Client: The target is a pyridoxamine 5'-phosphate oxidase N-terminal domain-containing protein: MTATLSTIGVDGLPQVTAVAFHYDEADGVFRISLNDSRQKARNLRRTPLATLFIIDPENRFRTLEVRAGVEVEPDADFSFAAEAGAKYGHDFHDHDLPGQTRSKVTFHPRRIVATDVTPH

The starting binder is a nanobody: EVQLVESGGGVVQPGGSLRLSCAASGFTSVLSRDSWVRQAPGKGPEWVSWIIEFFGDIFYADSVKGRFTISRDNSKNTLYLQMNSLRPEDTALYYCARDSLLADGSRERYSSQGTLVTVSS

Predicted starting complex, target first:
Amino acid sequence: MTATLSTIGVDGLPQVTAVAFHYDEADGVFRISLNDSRQKARNLRRTPLATLFIIDPENRFRTLEVRAGVEVEPDADFSFAAEAGAKYGHDFHDHDLPGQTRSKVTFHPRRIVATDVTPH
Amino acid sequence: EVQLVESGGGVVQPGGSLRLSCAASGFTSVLSRDSWVRQAPGKGPEWVSWIIEFFGDIFYADSVKGRFTISRDNSKNTLYLQMNSLRPEDTALYYCARDSLLADGSRERYSSQGTLVTVSS
Repeated sequence: MTATLSTIGVDGLPQVTAVAFHYDEADGVFRISLNDSRQKARNLRRTPLATLFIIDPENRFRTLEVRAGVEVEPDADFSFAAEAGAKYGHDFHDHDLPGQTRSKVTFHPRRIVATDVTPH
Repeated sequence: EVQLVESGGGVVQPGGSLRLSCAASGFTSVLSRDSWVRQAPGKGPEWVSWIIEFFGDIFYADSVKGRFTISRDNSKNTLYLQMNSLRPEDTALYYCARDSLLADGSRERYSSQGTLVTVSS
């Protein structure tokens, strides 16, 4: 499942990228596996706030905006990268360059806006 | 107010089929996981299948894969479980549940009363 992730850059502008995510319904949180070498990882460590924007794959007129506080934890043994990638047939770490590390990023929703503008 | 009302249970022979329905009303959630849970006599509850509204993520317990199909009709706000090739070990109380995420990030959980499915010769 893909979301648009908006993080806050050093210039105060949002930086926007596509991410694969997992919704943990038991805890009501969203999670991603994130290669620590990416700019979004640096942005989140500096400013641990983000927005996820998700379009319903069955109806592009339905959207979900998740405004969240962010927790970044090392994935030192890459177990979360393996778990998160399993539903795509991969371990996300398998494609990293040597020496790169990963983090488990948890998004704690603070405000959620659901919108449905489906034509009649 | 908030209601989950299931139907479709009954007695069926091995190899038979049943379709369970769960109608939902009164919800104000922005995101939900809709589930079928069963509890066989003398056992704890077991997740049979769930679907997350919006994302389309679907789960099936290994014991029901290929035999059961979860689906949702958004126009009727109704959750379904099509159960084919039923076996005696599928005998249980079946109920639907909804795990809801609200606009402020808080969560609510609801479940129905349950409908009995008996598979016997």

How does it sit?

Consultant: Every structure and outcome here is computed; none is measured. Numbering runs sequentially along each chain, without an antibody scheme.

Binder Phe54 and Phe55 lie on a largely hydrophobic patch that includes target Phe21, Tyr23, Phe30, Ile54 and Leu64. Binder Leu31, Ile52 and Leu101 also gather around that tyrosine. Salt bridges join binder Arg33 to target Glu25 and binder Glu53 to target Arg62. Each round is compared with the best design so far, the template.

Client: Is it true that Arg33Asp would leave binding unaffected?

Consultant: No, predicted binding drops. Arginine pairs with target Glu25, whereas the variant has no reliable pose. Setting an acid opposite another acid probably turns attraction into repulsion.

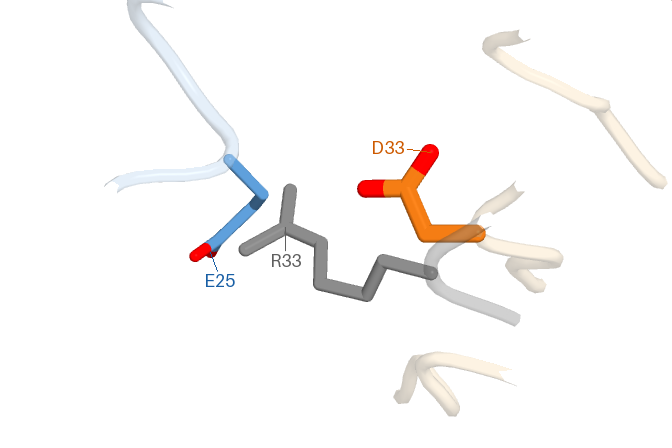
Arg33Asp beside target Glu25, with the old side chain gray, the new one orange and the target's residues blue. In every panel, a dashed line is a polar contact in that particular model; only those that persist from model to model count as bonds in the text.

Client: Is Val30Thr/Leu31Ile worse at binding than the template?

Consultant: No, it is predicted to be about equivalent. Threonine keeps valine's contacts with target Ile112 and Ala114, while isoleucine keeps target Tyr23 and adds Phe30 and Leu64. The extra packing brings no evident benefit, so the template stays.

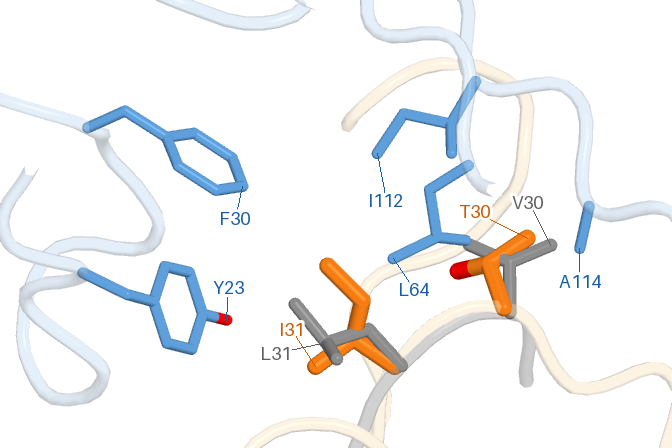
Val30Thr/Leu31Ile with target Tyr23, Phe30, Leu64, Ile112 and Ala114.

Client: Does Phe54Thr leave binding unchanged?

Consultant: No, computed binding falls sharply. The ring spans target Ile54 to Asp56 and Arg62 to Leu64. Threonine is probably too small and polar to cover that surface, and the variant cannot be placed with confidence.

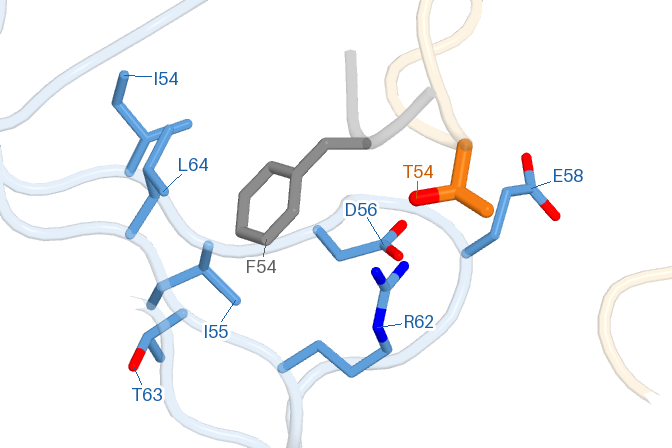
Phe54Thr laid onto the earlier design's pose, near target Ile54, Asp56, Arg62 and Leu64.

Client: Does Leu31Trp tend to improve or spoil binding?

Consultant: It tends to spoil it in the predictions. Leucine rests against target Tyr23, but no dependable pose emerges with tryptophan, whose bulk may crowd this spot.

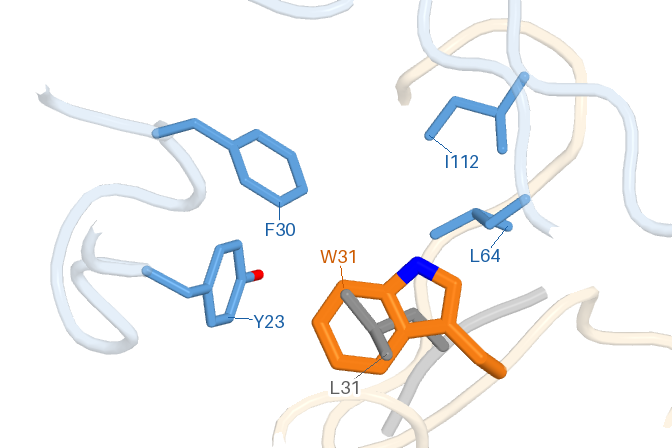
Leu31Trp with target Tyr23, Phe30, Leu64 and Ile112.

Client: Would Leu101Tyr/Arg107Lys leave binding unaffected?

Consultant: No, binding is expected to drop. Binder Leu101 touches target Tyr23 and Ile112, while binder Arg107 hydrogen-bonds to the backbone of target Ala26. The variant's placement is uncertain, and this round alone cannot divide the blame.

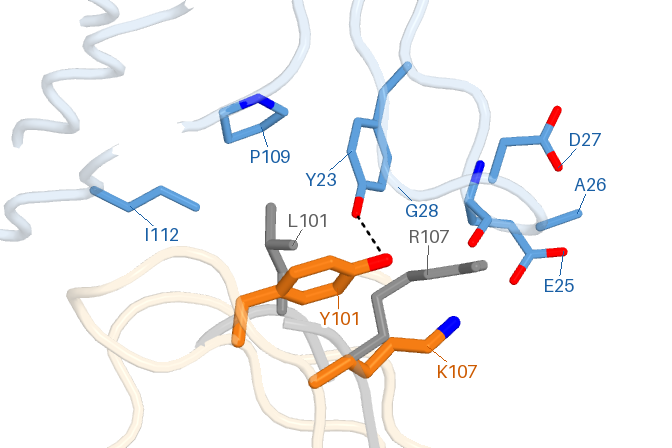
Leu101Tyr/Arg107Lys with target Tyr23, Glu25, Ala26 and Ile112.

Client: Is Phe55Tyr a worse binder than the template?

Consultant: Yes, it is predicted to be worse. Phenylalanine nestles among target Met1, Phe21, Tyr23, Phe30, Ile54 and Leu64. Tyrosine yields no convincing pose, perhaps because its hydroxyl is costly to bury in such oily surroundings.

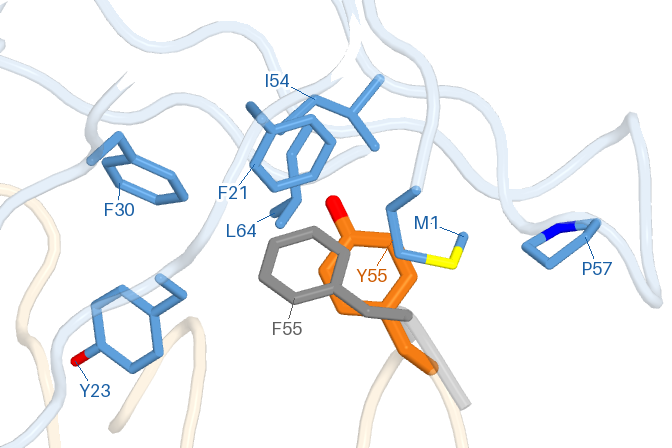
Phe55Tyr with target Met1, Phe21, Tyr23 and Phe30.

Client: Does Arg107Lys alone leave binding unchanged?

Consultant: No, modelled binding goes up, and this becomes the template. Arginine's hydrogen bond to target Ala26 gives way to lysine's salt bridge and backbone hydrogen bond with target Glu25. That charge pairing plausibly explains the gain, and the result points to Leu101Tyr as the liability in the earlier pair.

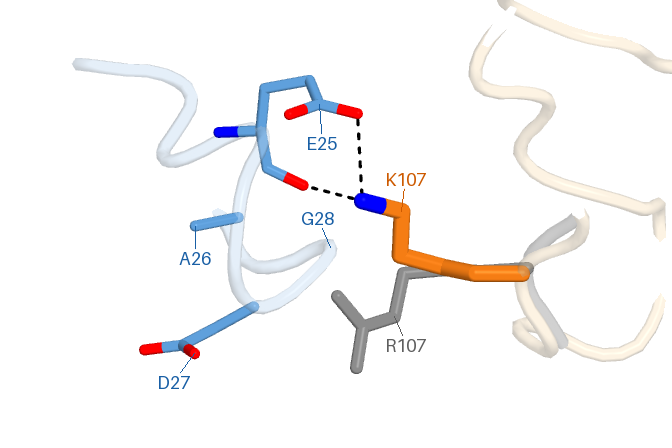
Arg107Lys with target Glu25, Ala26, Asp27 and Gly28.

Client: Does Arg33Lys tend to help or hurt?

Consultant: It helps predicted binding and is carried forward. Both side chains lie against target Glu25 and form a salt bridge with it, so the contacts do not explain lysine's advantage.

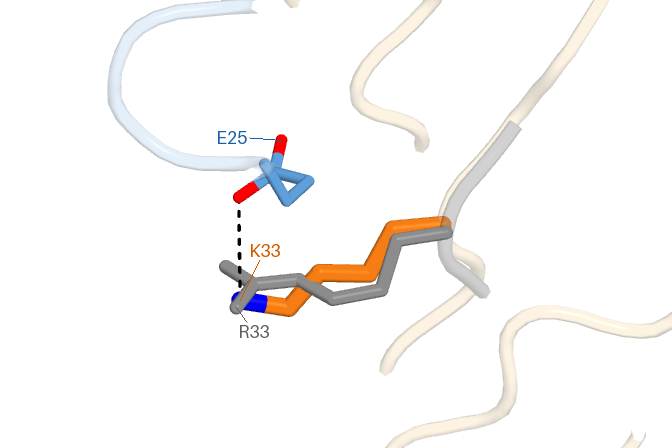
Arg33Lys beside target Glu25.

Client: Is it true that Phe54Thr would make no difference on this template?

Consultant: No, predicted binding again drops steeply. The ring still covers target Ile54, Asp56 and Arg62 to Leu64, and without it no trustworthy pose appears. The new lysines apparently cannot compensate.

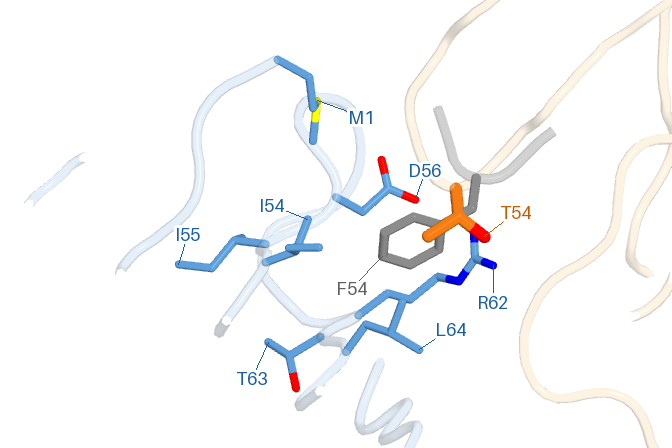
Phe54Thr with target Ile54, Asp56, Arg62 and Leu64.

Client: Is Phe55Val/Leu101Phe worse than the template?

Consultant: Yes, far worse by prediction. Both original residues touch target Tyr23 and its hydrophobic neighbours, and the variant has no clear placement. Valine may reach too little of the patch, or the new ring may crowd it; the swaps are not separated.

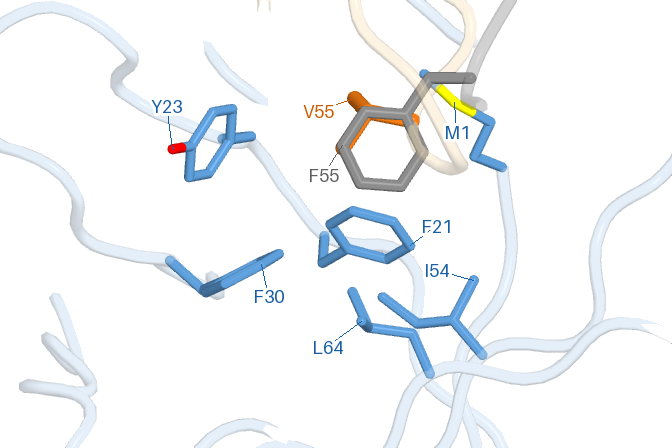
The Phe55Val swap with target Phe21, Tyr23, Phe30 and Ile54.

Client: Does Val30Thr by itself leave binding unchanged?

Consultant: Yes, computed binding is essentially unchanged, and the template keeps valine. Threonine has a similar branched shape and meets the same target residues, Ile112 and Ala114.

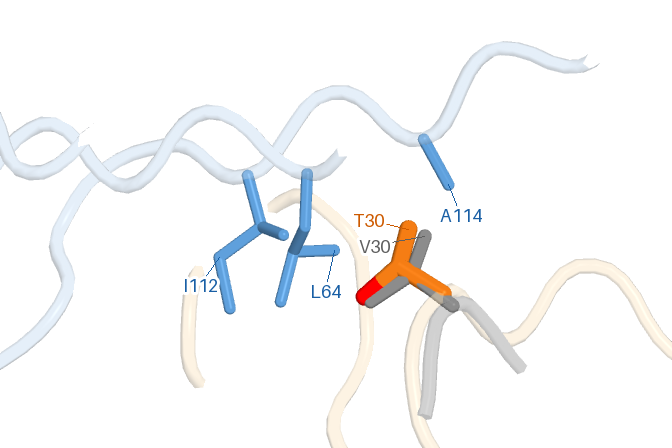
Val30Thr with target Leu64, Ile112 and Ala114.

Client: Would Ser32Arg improve or spoil binding?

Consultant: It is predicted to spoil it. Neither serine nor arginine makes a lasting contact with the target, so the contacts leave this loss unexplained.

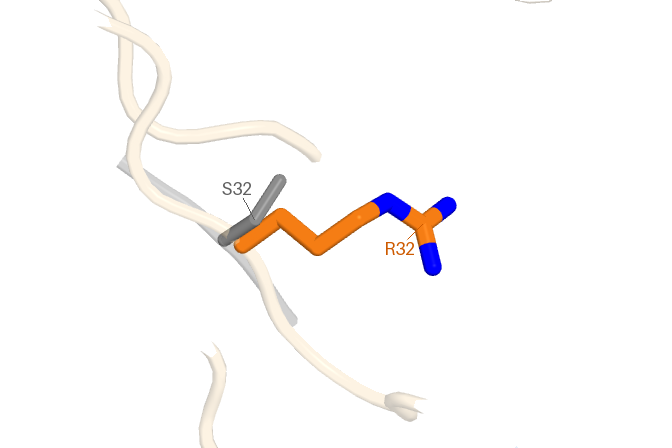
Ser32Arg, with no target residue near enough to draw.

Client: Would binding be unaffected by Phe55Leu/Gly56Lys?

Consultant: No, it is expected to rise, and both swaps enter the template. Leucine keeps target Met1, Phe21 and Tyr23 but gives up Phe30 and Ile54. Where glycine has no stable contact, lysine forms salt bridges with target Asp56 and Glu58 and leans on Pro57, though it also nears the target's positive Arg62. The bridges may drive the gain, but neither swap is seen alone.

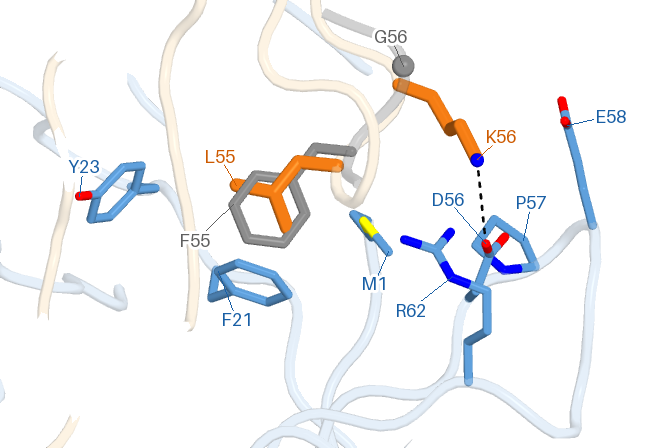
Phe55Leu/Gly56Lys with target Phe21, Tyr23, Asp56, Glu58 and Arg62.

Client: Does Lys107Tyr bind less well than the template?

Consultant: Yes, its modelled binding is weaker. Tyrosine keeps the hydrogen bond to the backbone of target Glu25 and lies along Ala26 to Gly28. However, it loses the salt bridge and the hydrogen bond to target Ala26, suggesting that these are worth more than added packing.

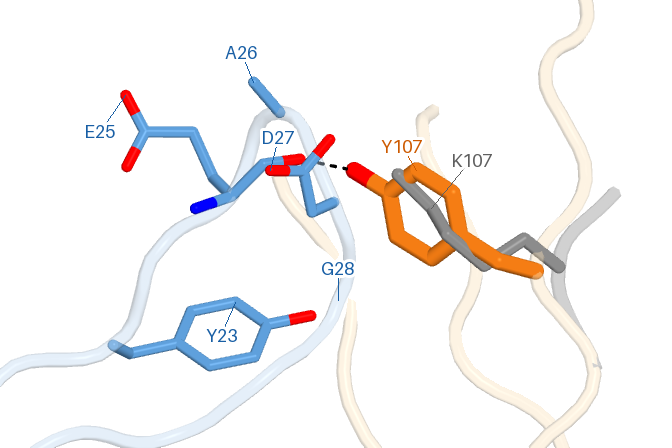
Lys107Tyr with target Glu25, Ala26, Asp27 and Gly28.

Client: Does Phe54Gly leave binding as it is?

Consultant: No, predicted binding plunges. Glycine has no side chain to replace the ring against target Ile54, Arg62 and Leu64, and it may also loosen the binder's loop. No credible pose remains.

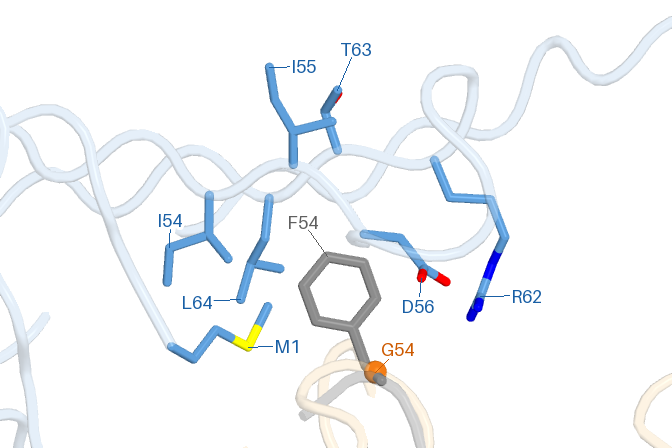
Phe54Gly with target Ile54, Asp56, Arg62 and Leu64.

Client: Does Glu53Asp/Leu55Ile tend to improve or spoil binding?

Consultant: It spoils predicted binding badly. Aspartate retains the salt bridge to target Arg62, while isoleucine keeps target Phe21 and Tyr23 but loses Met1. Such modest changes hardly explain so large a drop, and either swap could be responsible.

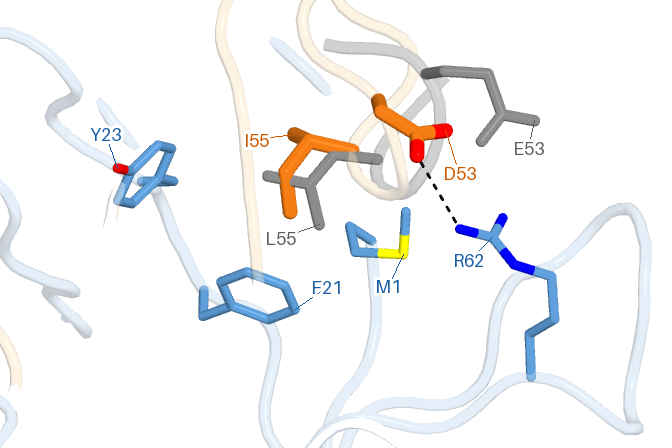
Glu53Asp/Leu55Ile with target Met1, Phe21, Tyr23 and Arg62.

Client: Is it true that Ala103Ser would leave binding unaffected?

Consultant: Yes, essentially unaffected in the predictions, so alanine stays. The hydrogen bond to target Ile112 runs from backbone to backbone and persists with serine, which probably explains the tolerance.

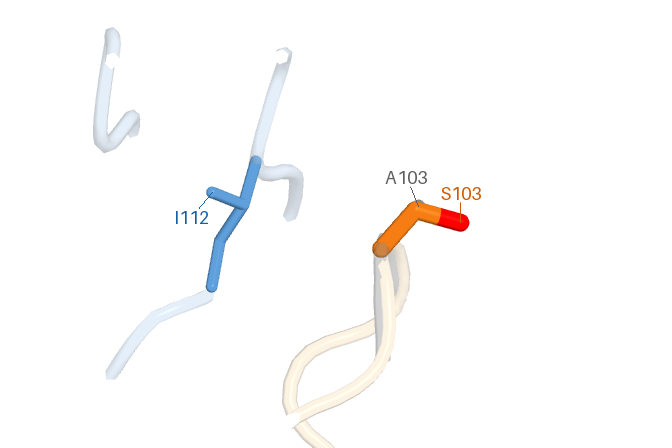
Ala103Ser beside target Ile112.

Client: Is Leu55Tyr worse than the template?

Consultant: Yes, its computed binding is much worse. Tyrosine keeps target Met1 and Phe21 but loses Tyr23, as does binder Ile52. Despite some new packing elsewhere, binder Lys56 loses its bridge to target Glu58, and binder Lys107 its hydrogen bond to the backbone of target Glu25. The hydroxyl-bearing ring seems to shift the wider interface.

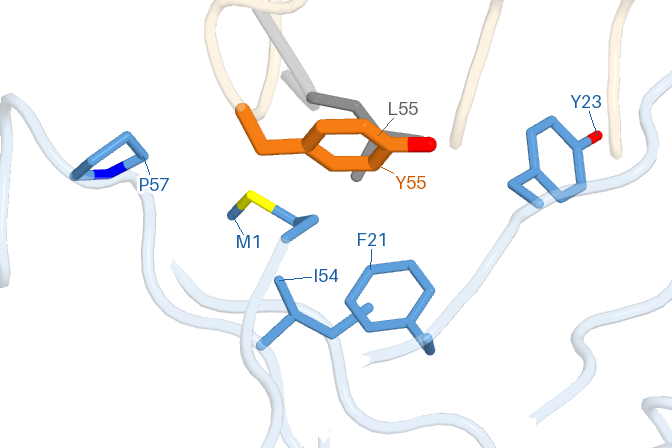
Leu55Tyr with target Met1, Phe21, Tyr23, Ile54 and Pro57.

Client: Which design comes out best overall?

Consultant: The one carrying Arg33Lys/Phe55Leu/Gly56Lys/Arg107Lys: EVQLVESGGGVVQPGGSLRLSCAASGFTSVLSKDSWVRQAPGKGPEWVSWIIEFLKDIFYADSVKGRFTISRDNSKNTLYLQMNSLRPEDTALYYCARDSLLADGSKERYSSQGTLVTVSS

It is predicted to bind far better than the start, with moderate confidence in the modelled interface.

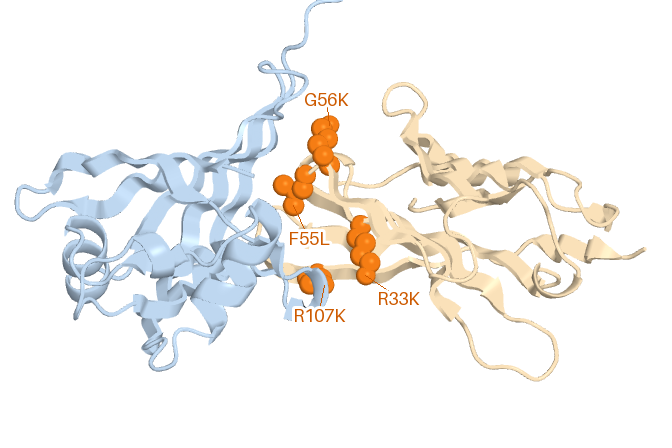
The whole final complex, with the target pale blue, the binder pale orange and the changed side chains as orange spheres.

Client: What does this target want from a binder?

Consultant: The predictions favor a hydrophobic centre flanked by positive charges. On the binder, that means an aromatic Phe54 over the target's strands, with leucines at 31, 55 and 101 around target Tyr23. Binder lysines at 33 and 107 pair with target Glu25, and another at 56, favored together with Leu55, reaches target Asp56 and Glu58. Binder Glu53 supplies an acid opposite target Arg62.

The binder tolerates threonine at 30 and serine at 103, without gain. The predictions argue against shrinking its residue 54, or placing tyrosine at 55 or 107, tryptophan at 31, arginine at 32, an acid at 33 or, probably, an aromatic ring at 101.